Side-chain swaps in a minibinder for a nuclear transport factor 2 family protein

The starting design is a 64-residue minibinder that rests its third helix and the following loop against a nuclear transport factor 2 family protein from Flavobacteriaceae. All structures and outcomes here come from computation, and none has been measured.

Target sequence: MNPKKVLAKKYFIAFHNGNINEVHSYLTEDCMVQYGIEKPIKAREFFKQTAVMISTLKFETRNFYTSPNSNKVLVDFSYTTPNTEKDTSKTIDAIDIISFDRNNKIKNITVIPNQ

Starting design: QKRELFQKFRNFSDEKQIELFMEVSPDEESAEENKQLLYGKFYFGIDDIDEKIIDDLFKIVEKL

Predicted starting complex, target first:
């Protein structure tokens, strides 16, 4: 198996479990998160701002895609939102594009939510 | 338009973001909670924040 695919799976499990120290162990110090076409922000800031809300989501990972010479892993997944007083639970499809540096650390995560 | 105002808000420093929420929230604990709920709404579609808080915040952000 491509080692980047294994690392992407470990990252995603740590992310699902809210294990933030483990999440950061897979990232470069300057790892960036890009939501859609928006300006990237530092991953530490993204997870700081979103960790509480992420913990309310239920994730389902469908597949991980890569090729032998790629520095990227594409993650096909969905997440289900909680019921709130304002809205009922819904399931939203999304794609993560996880890019690795030469030391097999994640340097960028692009998130593409289904519109 | 709300998405653009969220992007403008997100580009402020963490300290400025809390300062702005303090203007539309009764106390610091509520301001922190409202900030988390705003991010949940715009990144994950979790609709749990009082729309009046969003409207008041974005009126301030729009003028900056």
């Amino acid at each position: 198996m491509n080692p980047k695919k294994v690392l992407a799976k470990k990252y995603f499990i740590a992310f699902h479990n809210g294990n933030i120290n483990e999440v950061h162990s897979y990232l470069t110090e300057d790892c960036m998160v890009q939501y859609g076409i928006e300006k990237p922000i530092k991953a530490r800031e993204f997870f700081k701002q979103t960790a509480v809300m992420i913990s309310t989501l239920k994730f389902e990972t469908r597949n991980f895609y890569t090729s032998p010479n790629s520095n990227k892993v594409l993650v096909d997944f969905s997440y289900t939102t909680p019921n709130t007083e304002k809205d009922t639970s819904k399931t939203i499809d999304a794609i993560d594009i996880i890019s690795f540096d030469r030391n097999n650390k994640i340097k960028n995560i692009t998130v593409i939510p289904n519109q | 338009q709300k998405r653009e105002l969220f992007q403008k808000f997100r580009n402020f420093s963490d300290e400025k973001q809390i300062e702005l929420f303090m203007e539309v929230s009764p106390d610091e604990e509520s301001a922190e909670e409202n900030k988390q709920l705003l991010y949940g709404k715009f990144y994950f579609g979790i609709d749990d924040i009082d729309e009046k808080i969003i409207d008041d915040l974005f009126k301030i952000v729009e003028k900056l």

The binder's Tyr43, Phe44 and Ile46 cover a largely hydrophobic target surface that includes Tyr35, Phe46, Met53, Leu57 and Tyr79. Its first helix faces the target's Glu38 and Lys39, its Asp14 and Lys35 hydrogen bond to the target's Gln49, and its loop runs past the target's Thr84, Lys86 and Asp87. Every swap is in the binder. Each mutant is built on and compared with the current lead, which at first is the starting design.

1. What do I46V and D50R do together in the loop? Result: Predicted affinity decreases sharply, and both are dropped. Ile46 lies against the target's Met53, Leu57, Thr81 and Pro82, while Asp50 only grazes its Lys86. The mutant cannot be placed reliably on the target. Lost hydrophobic contact or a positive charge near that lysine could each contribute.

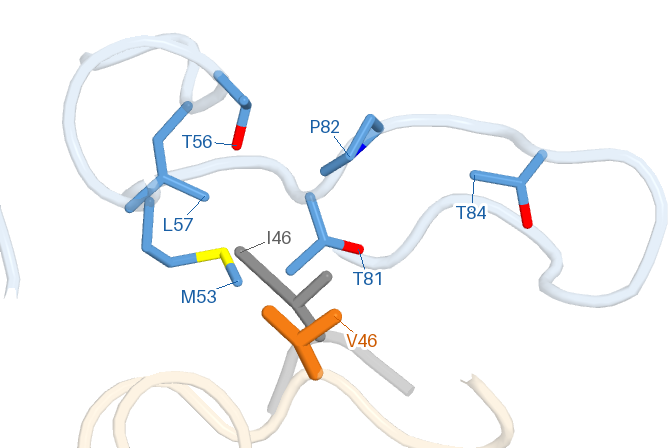
I46V beside the target's Met53, Leu57, Thr81 and Pro82, with the old side chain gray, the new one orange and target residues blue. Only one of the repeated predictions is pictured each time, with dashes for its possible hydrogen bonds; the description keeps to bonds found in a majority of the models.

2. What happens with I46A alone? Result: The mutant is predicted to bind far more weakly and is discarded. No dependable binding arrangement emerges. Alanine keeps only a methyl group where isoleucine reaches the target's Met53 and Leu57, which suggests that this patch needs filling.

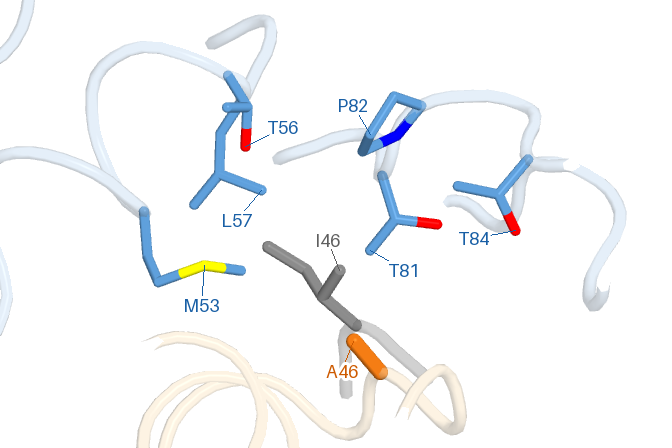
I46A with the target's Met53, Leu57, Thr81 and Pro82.

3. How does Y39W, in the third helix, fare? Result: Predicted binding is stronger, and this mutant becomes the current lead. Tryptophan keeps the tyrosine's contacts with the target's Gln49 and Thr50 and also reaches its Ile41. The broader ring probably buries more nonpolar surface, although the binder's Tyr43 loses touch with Thr50.

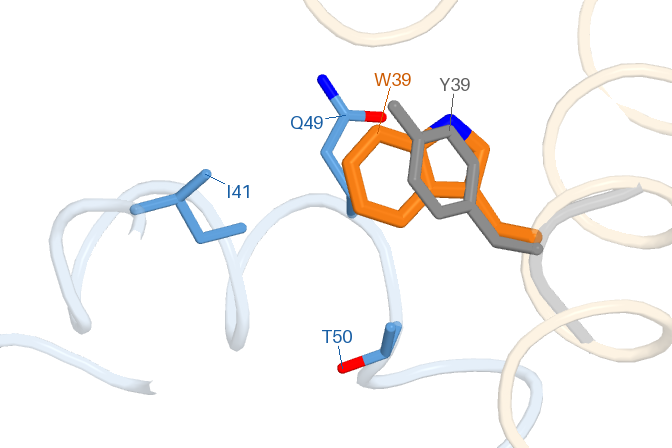
Y39W with the target's Ile41, Gln49 and Thr50.

4. What is the effect of N11D in the first helix? Result: It is predicted to weaken binding greatly and is set aside. Asn11 has no consistent partner on the target, yet with aspartate the binder's placement becomes uncertain. The contacts do not explain this.

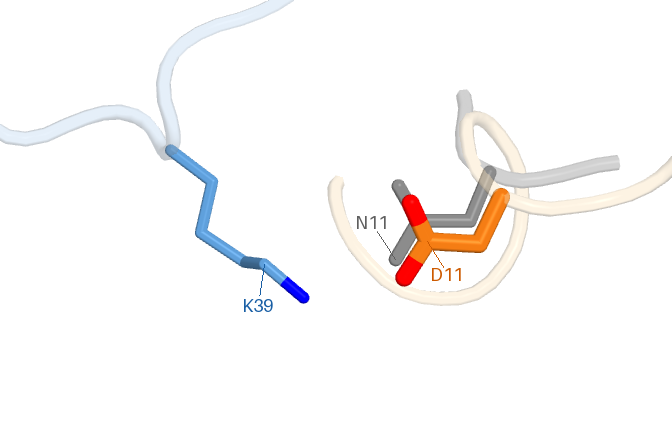
N11D near the target's Lys39.

5. And Y43W, in the third helix? Result: This mutant is predicted to bind much worse, so Tyr43 stays. The tyrosine nestles against the target's Tyr35 and Phe46, with a backbone hydrogen bond to Tyr35 and another hydrogen bond to Glu38. Tryptophan yields no reliable complex, perhaps because it lacks the hydroxyl and is too bulky here.

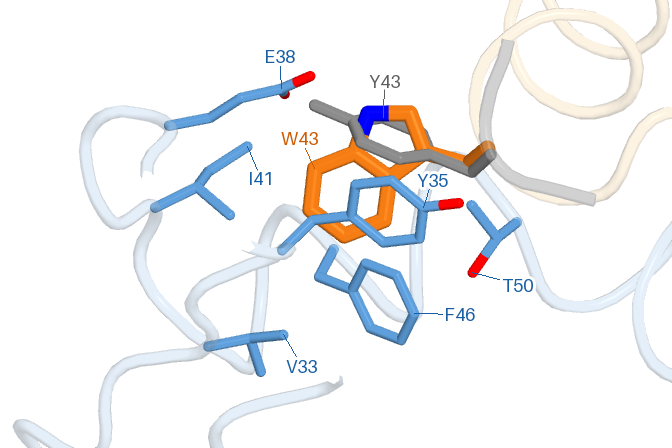
Y43W among the target's Tyr35, Glu38 and Phe46.

6. What does Q36H do in the same helix? Result: Predicted affinity is about the same, and the current lead stands. Glutamine touches the target's Val52, and histidine touches both Val52 and Met53. The added contact apparently counts for little by itself.

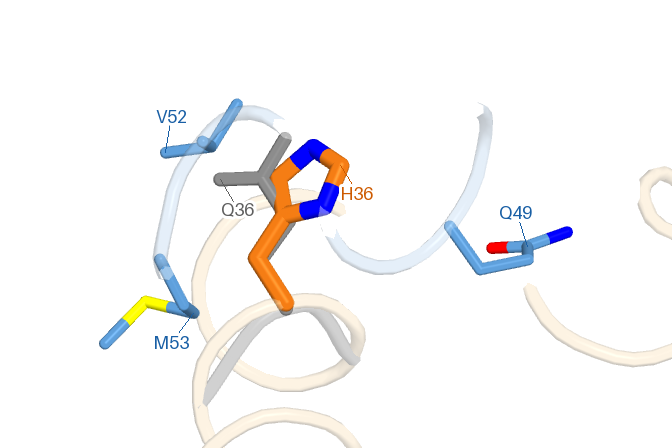
Q36H with the target's Gln49, Val52 and Met53.

7. How does the first helix respond to R10N? Result: Predicted binding is weaker, so Arg10 remains. Arginine hydrogen bonds to the backbone of the target's Lys39 and leans on its Ile41, whereas asparagine, probably too short, makes no lasting contact. The binder's Asp14 and Lys35 also lose their hydrogen bonds to the target's Gln49, and gains elsewhere do not appear to compensate.

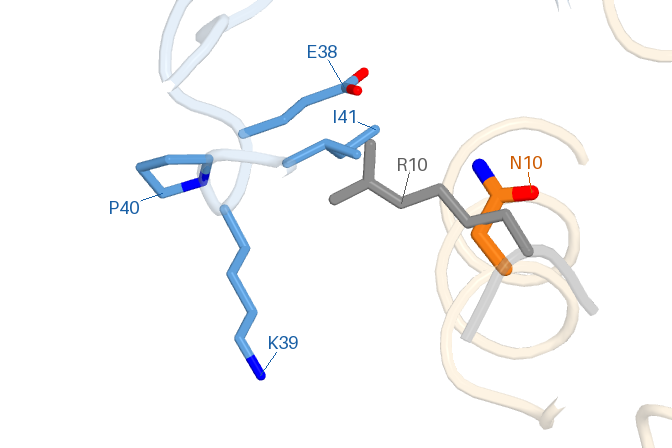
R10N with the target's Glu38, Lys39, Pro40 and Ile41.

8. What comes of K35M in the third helix? Result: Predicted affinity decreases, and the swap is dropped. Methionine cannot donate lysine's hydrogen bond to the target's Gln49, and the bond from the binder's Asp14 to that residue also disappears. The loop gains salt bridges to the target's Lys86, but the polar contacts at Gln49 seem to matter more.

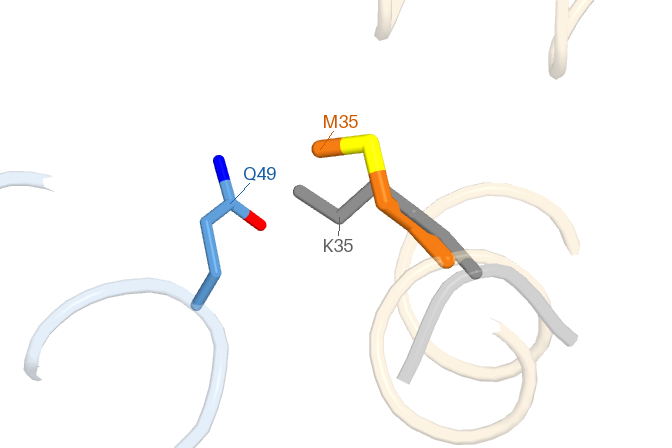
K35M beside the target's Gln49.

9. What if N11D, Q36H and D47N are combined? Result: The mutant is predicted to bind more tightly and becomes the current lead, carrying all three. Asp11 brushes the target's Lys39, and His36 again touches its Val52 and Met53. Asn47 keeps the backbone hydrogen bond to the target's Thr84 and hydrogen bonds to its Asp87, where aspartate had set like charges close together. Relief of that repulsion is a plausible benefit, but D47N is not tested alone. The earlier penalty for N11D evidently depends on context.

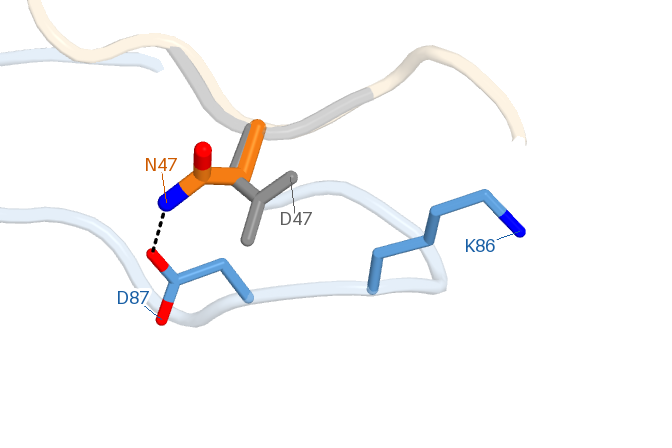
D47N with the target's Lys86 and Asp87.

10. What does I46V do by itself? Result: It is predicted to weaken binding, and Ile46 stays. Valine still meets the target's Met53, Thr81 and Pro82 but no longer reaches Leu57, and some first-helix contacts are lost too. As with alanine, the smaller side chain probably underfills the patch.

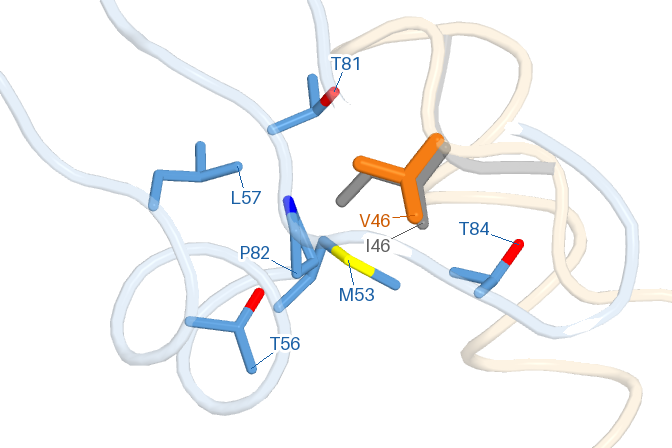
I46V with the target's Met53, Leu57, Thr81 and Pro82.

11. What happens when Q7R accompanies I46V? Result: The pair is predicted to bind worse than the current lead and is set aside. Gln7 hydrogen bonds to the target's Glu38 and the backbone of its Lys39, and arginine trades these bonds for a salt bridge to Glu38. Val46 again falls short of the target's Leu57. Since I46V is unfavorable alone, this says little about Arg7.

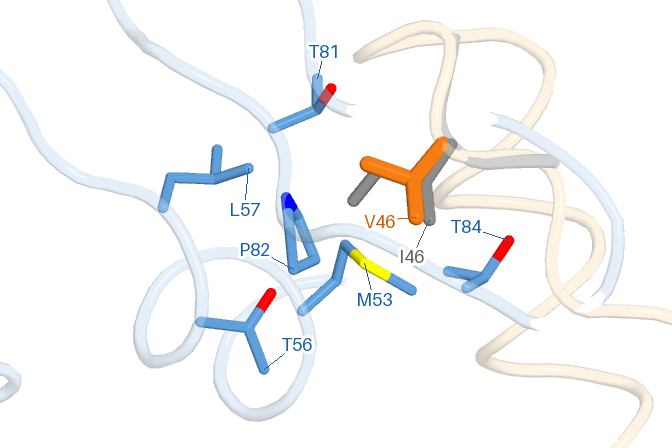
I46V with the target's Met53, Leu57, Thr81 and Pro82.

12. How do F6Y in the first helix and I49V in the loop fare together? Result: Predicted affinity decreases, and neither is kept. Phe6 only skims the target's Glu38, and tyrosine finds no regular partner. Binder residue 49 just grazes the target's Lys86 in either form. The effect may be indirect, as the binder's Asp14 and Lys35 lose their hydrogen bonds to the target's Gln49, but it cannot be assigned to either swap.

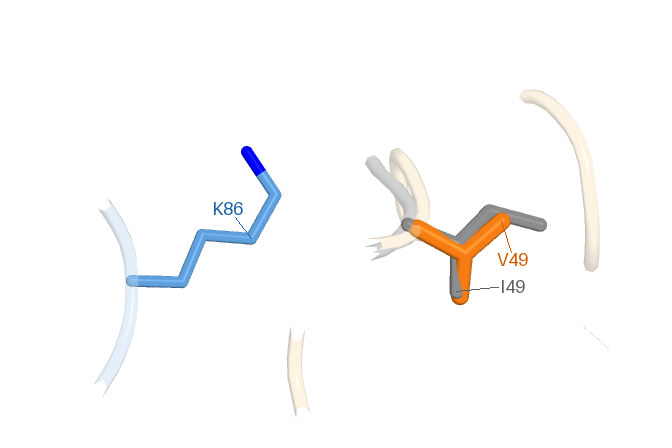
I49V near the target's Lys86.

13. What about L37Y in the third helix? Result: The mutant is predicted to bind more weakly, so leucine stays. Both side chains rest on the target's Met53, so the ring adds no partner. The binder's Arg3, Gln7 and Arg10 each lose a contact, hinting that the extra bulk shifts the binder, though the cause is unclear.

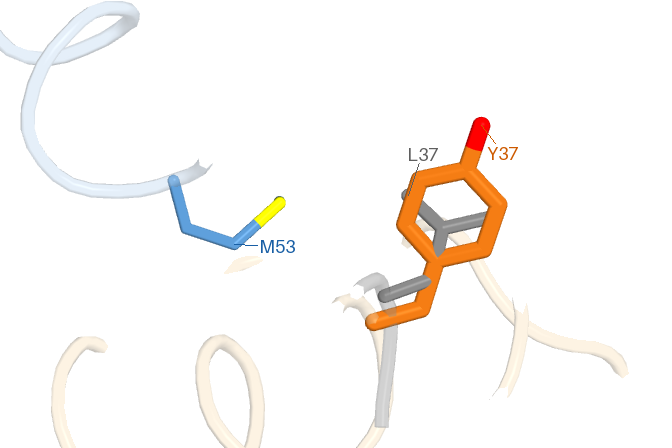
L37Y beside the target's Met53.

14. What does G40N do in that helix? Result: Predicted binding is far weaker, and glycine is retained. Gly40 makes only glancing contact with the target's Met53, and the asparagine mutant has no well-defined position on the target. The helix may approach too closely here to leave room for this side chain.

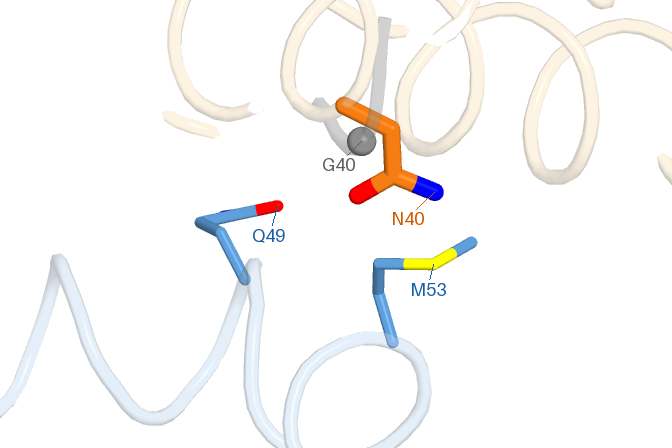
G40N with the target's Gln49 and Met53.

15. What is the effect of F6R? Result: Predicted affinity decreases steeply, and the swap is discarded. Arginine forms a salt bridge with the target's Glu38, which phenylalanine hardly contacts. However, the binder's Gln7, Arg10 and Asp14 lose hydrogen bonds to the target's Glu38, Pro40 backbone and Gln49, respectively. Phe6 may help position the first helix, a role that tyrosine might also fill imperfectly.

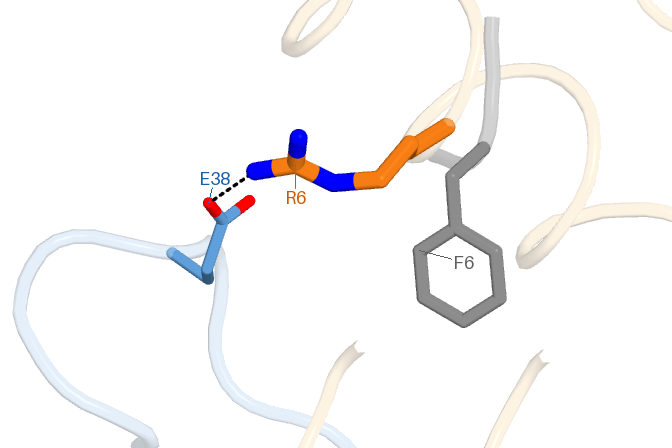
F6R beside the target's Glu38.

16. How does Q7R fare with D48L? Result: The pair is predicted to bind better, and both swaps enter the current lead. Arg7 forms a salt bridge with the target's Glu38, as does the binder's Arg10, which gives up its hydrogen bonds to the target backbone. Leu48 lies against the target's Thr84 as aspartate did, but without a charge. More positive charge at Glu38 and a less acidic loop could both help, and their shares are not separated.

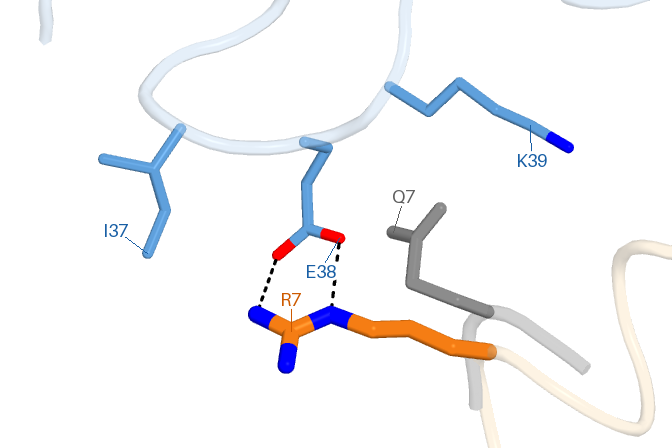
Q7R with the target's Ile37, Glu38 and Lys39.

17. What follows from D14E, in the second helix, together with L37Y? Result: Predicted binding is weaker, and neither is carried forward. Glu14 keeps the salt bridge to the target's Lys48 and no longer sits close to its Glu45, but touches its Gln49 without aspartate's hydrogen bond. Tyr37 still meets only the target's Met53. L37Y was already unfavorable alone, so the part played by D14E is uncertain.

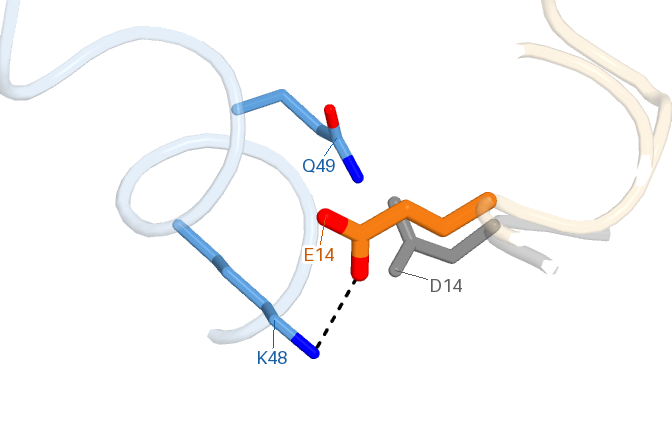
D14E with the target's Lys48 and Gln49.

18. What if D14E, L37Y and I46V are made at once? Result: This mutant is predicted to bind worse, leaving the current lead in place. Glu14 retains only the salt bridge to the target's Lys48, Tyr37 stays on its Met53, and Val46 misses its Leu57. The outcome agrees with the separate results for L37Y and I46V.

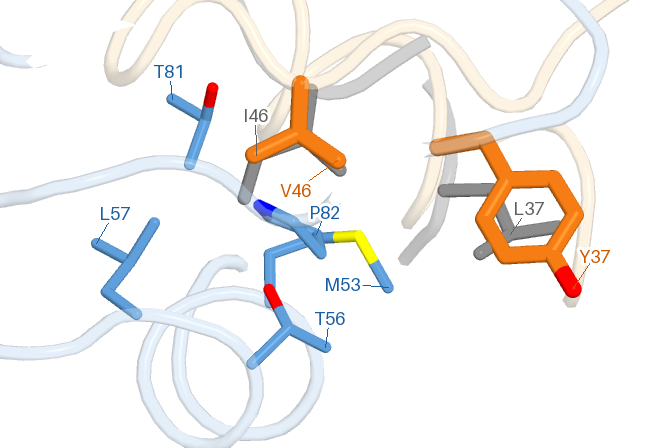
I46V and L37Y with the target's Met53, Leu57, Thr81 and Pro82.

19. What do N47T and L48A do in the loop? Result: Together they are predicted to weaken binding, and both are dropped. Thr47 keeps the backbone hydrogen bond to the target's Thr84 but loses asparagine's bond to its Asp87. Ala48 still touches Thr84, with less surface to offer than leucine. Either change could account for the decline.

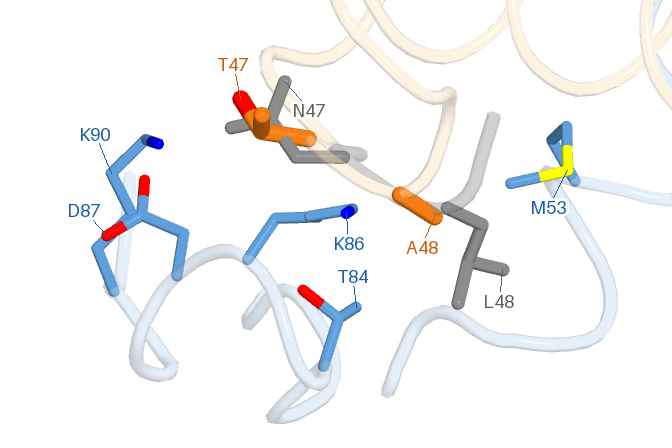
N47T and L48A with the target's Thr84, Lys86 and Asp87.

The best design overall is mutant 16, carrying Q7R, N11D, Q36H, Y39W, D47N and D48L. It is predicted to bind far more tightly than the starting design, with a confidently modelled interface.

Final design: QKRELFRKFRDFSDEKQIELFMEVSPDEESAEENKHLLWGKFYFGINLIDEKIIDDLFKIVEKL

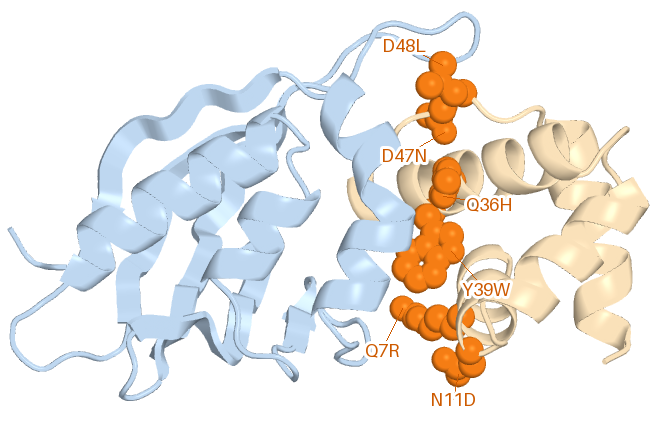
The whole final complex, with the target pale blue, the binder pale orange and side chains that differ from the start as orange spheres.

What does this target want from a binder? The predictions favor a closely fitted hydrophobic center. That means tryptophan at binder position 39 to reach the target's Ile41, tyrosine at 43 against its Tyr35 and Phe46, and isoleucine at 46 to span its Met53 and Leu57. Leu37 and Gly40 suit the approach to the target's Met53. The binder's Phe44 lies across much of this surface, though it was never varied.

Around that center, the predictions favor complementary polar groups. In the final model, the binder's Arg3, Arg7 and Arg10 pair with the target's Glu38, Asp11 with its Lys39, and Asp14 with its Lys48. The binder's Asp14 and Lys35 hydrogen bond to the target's Gln49, and uncharged Asn47 and Leu48 meet its Asp87 and Thr84. Support for Arg7, Asp11, His36, Asn47 and Leu48 comes only from combinations.

The predictions argue against shrinking binder residues 10 or 46, adding bulk at 37, 40 or 43, and giving up the hydrogen bonds to the target's Gln49. They also disfavor replacing the binder's Phe6 with arginine, even for a new salt bridge.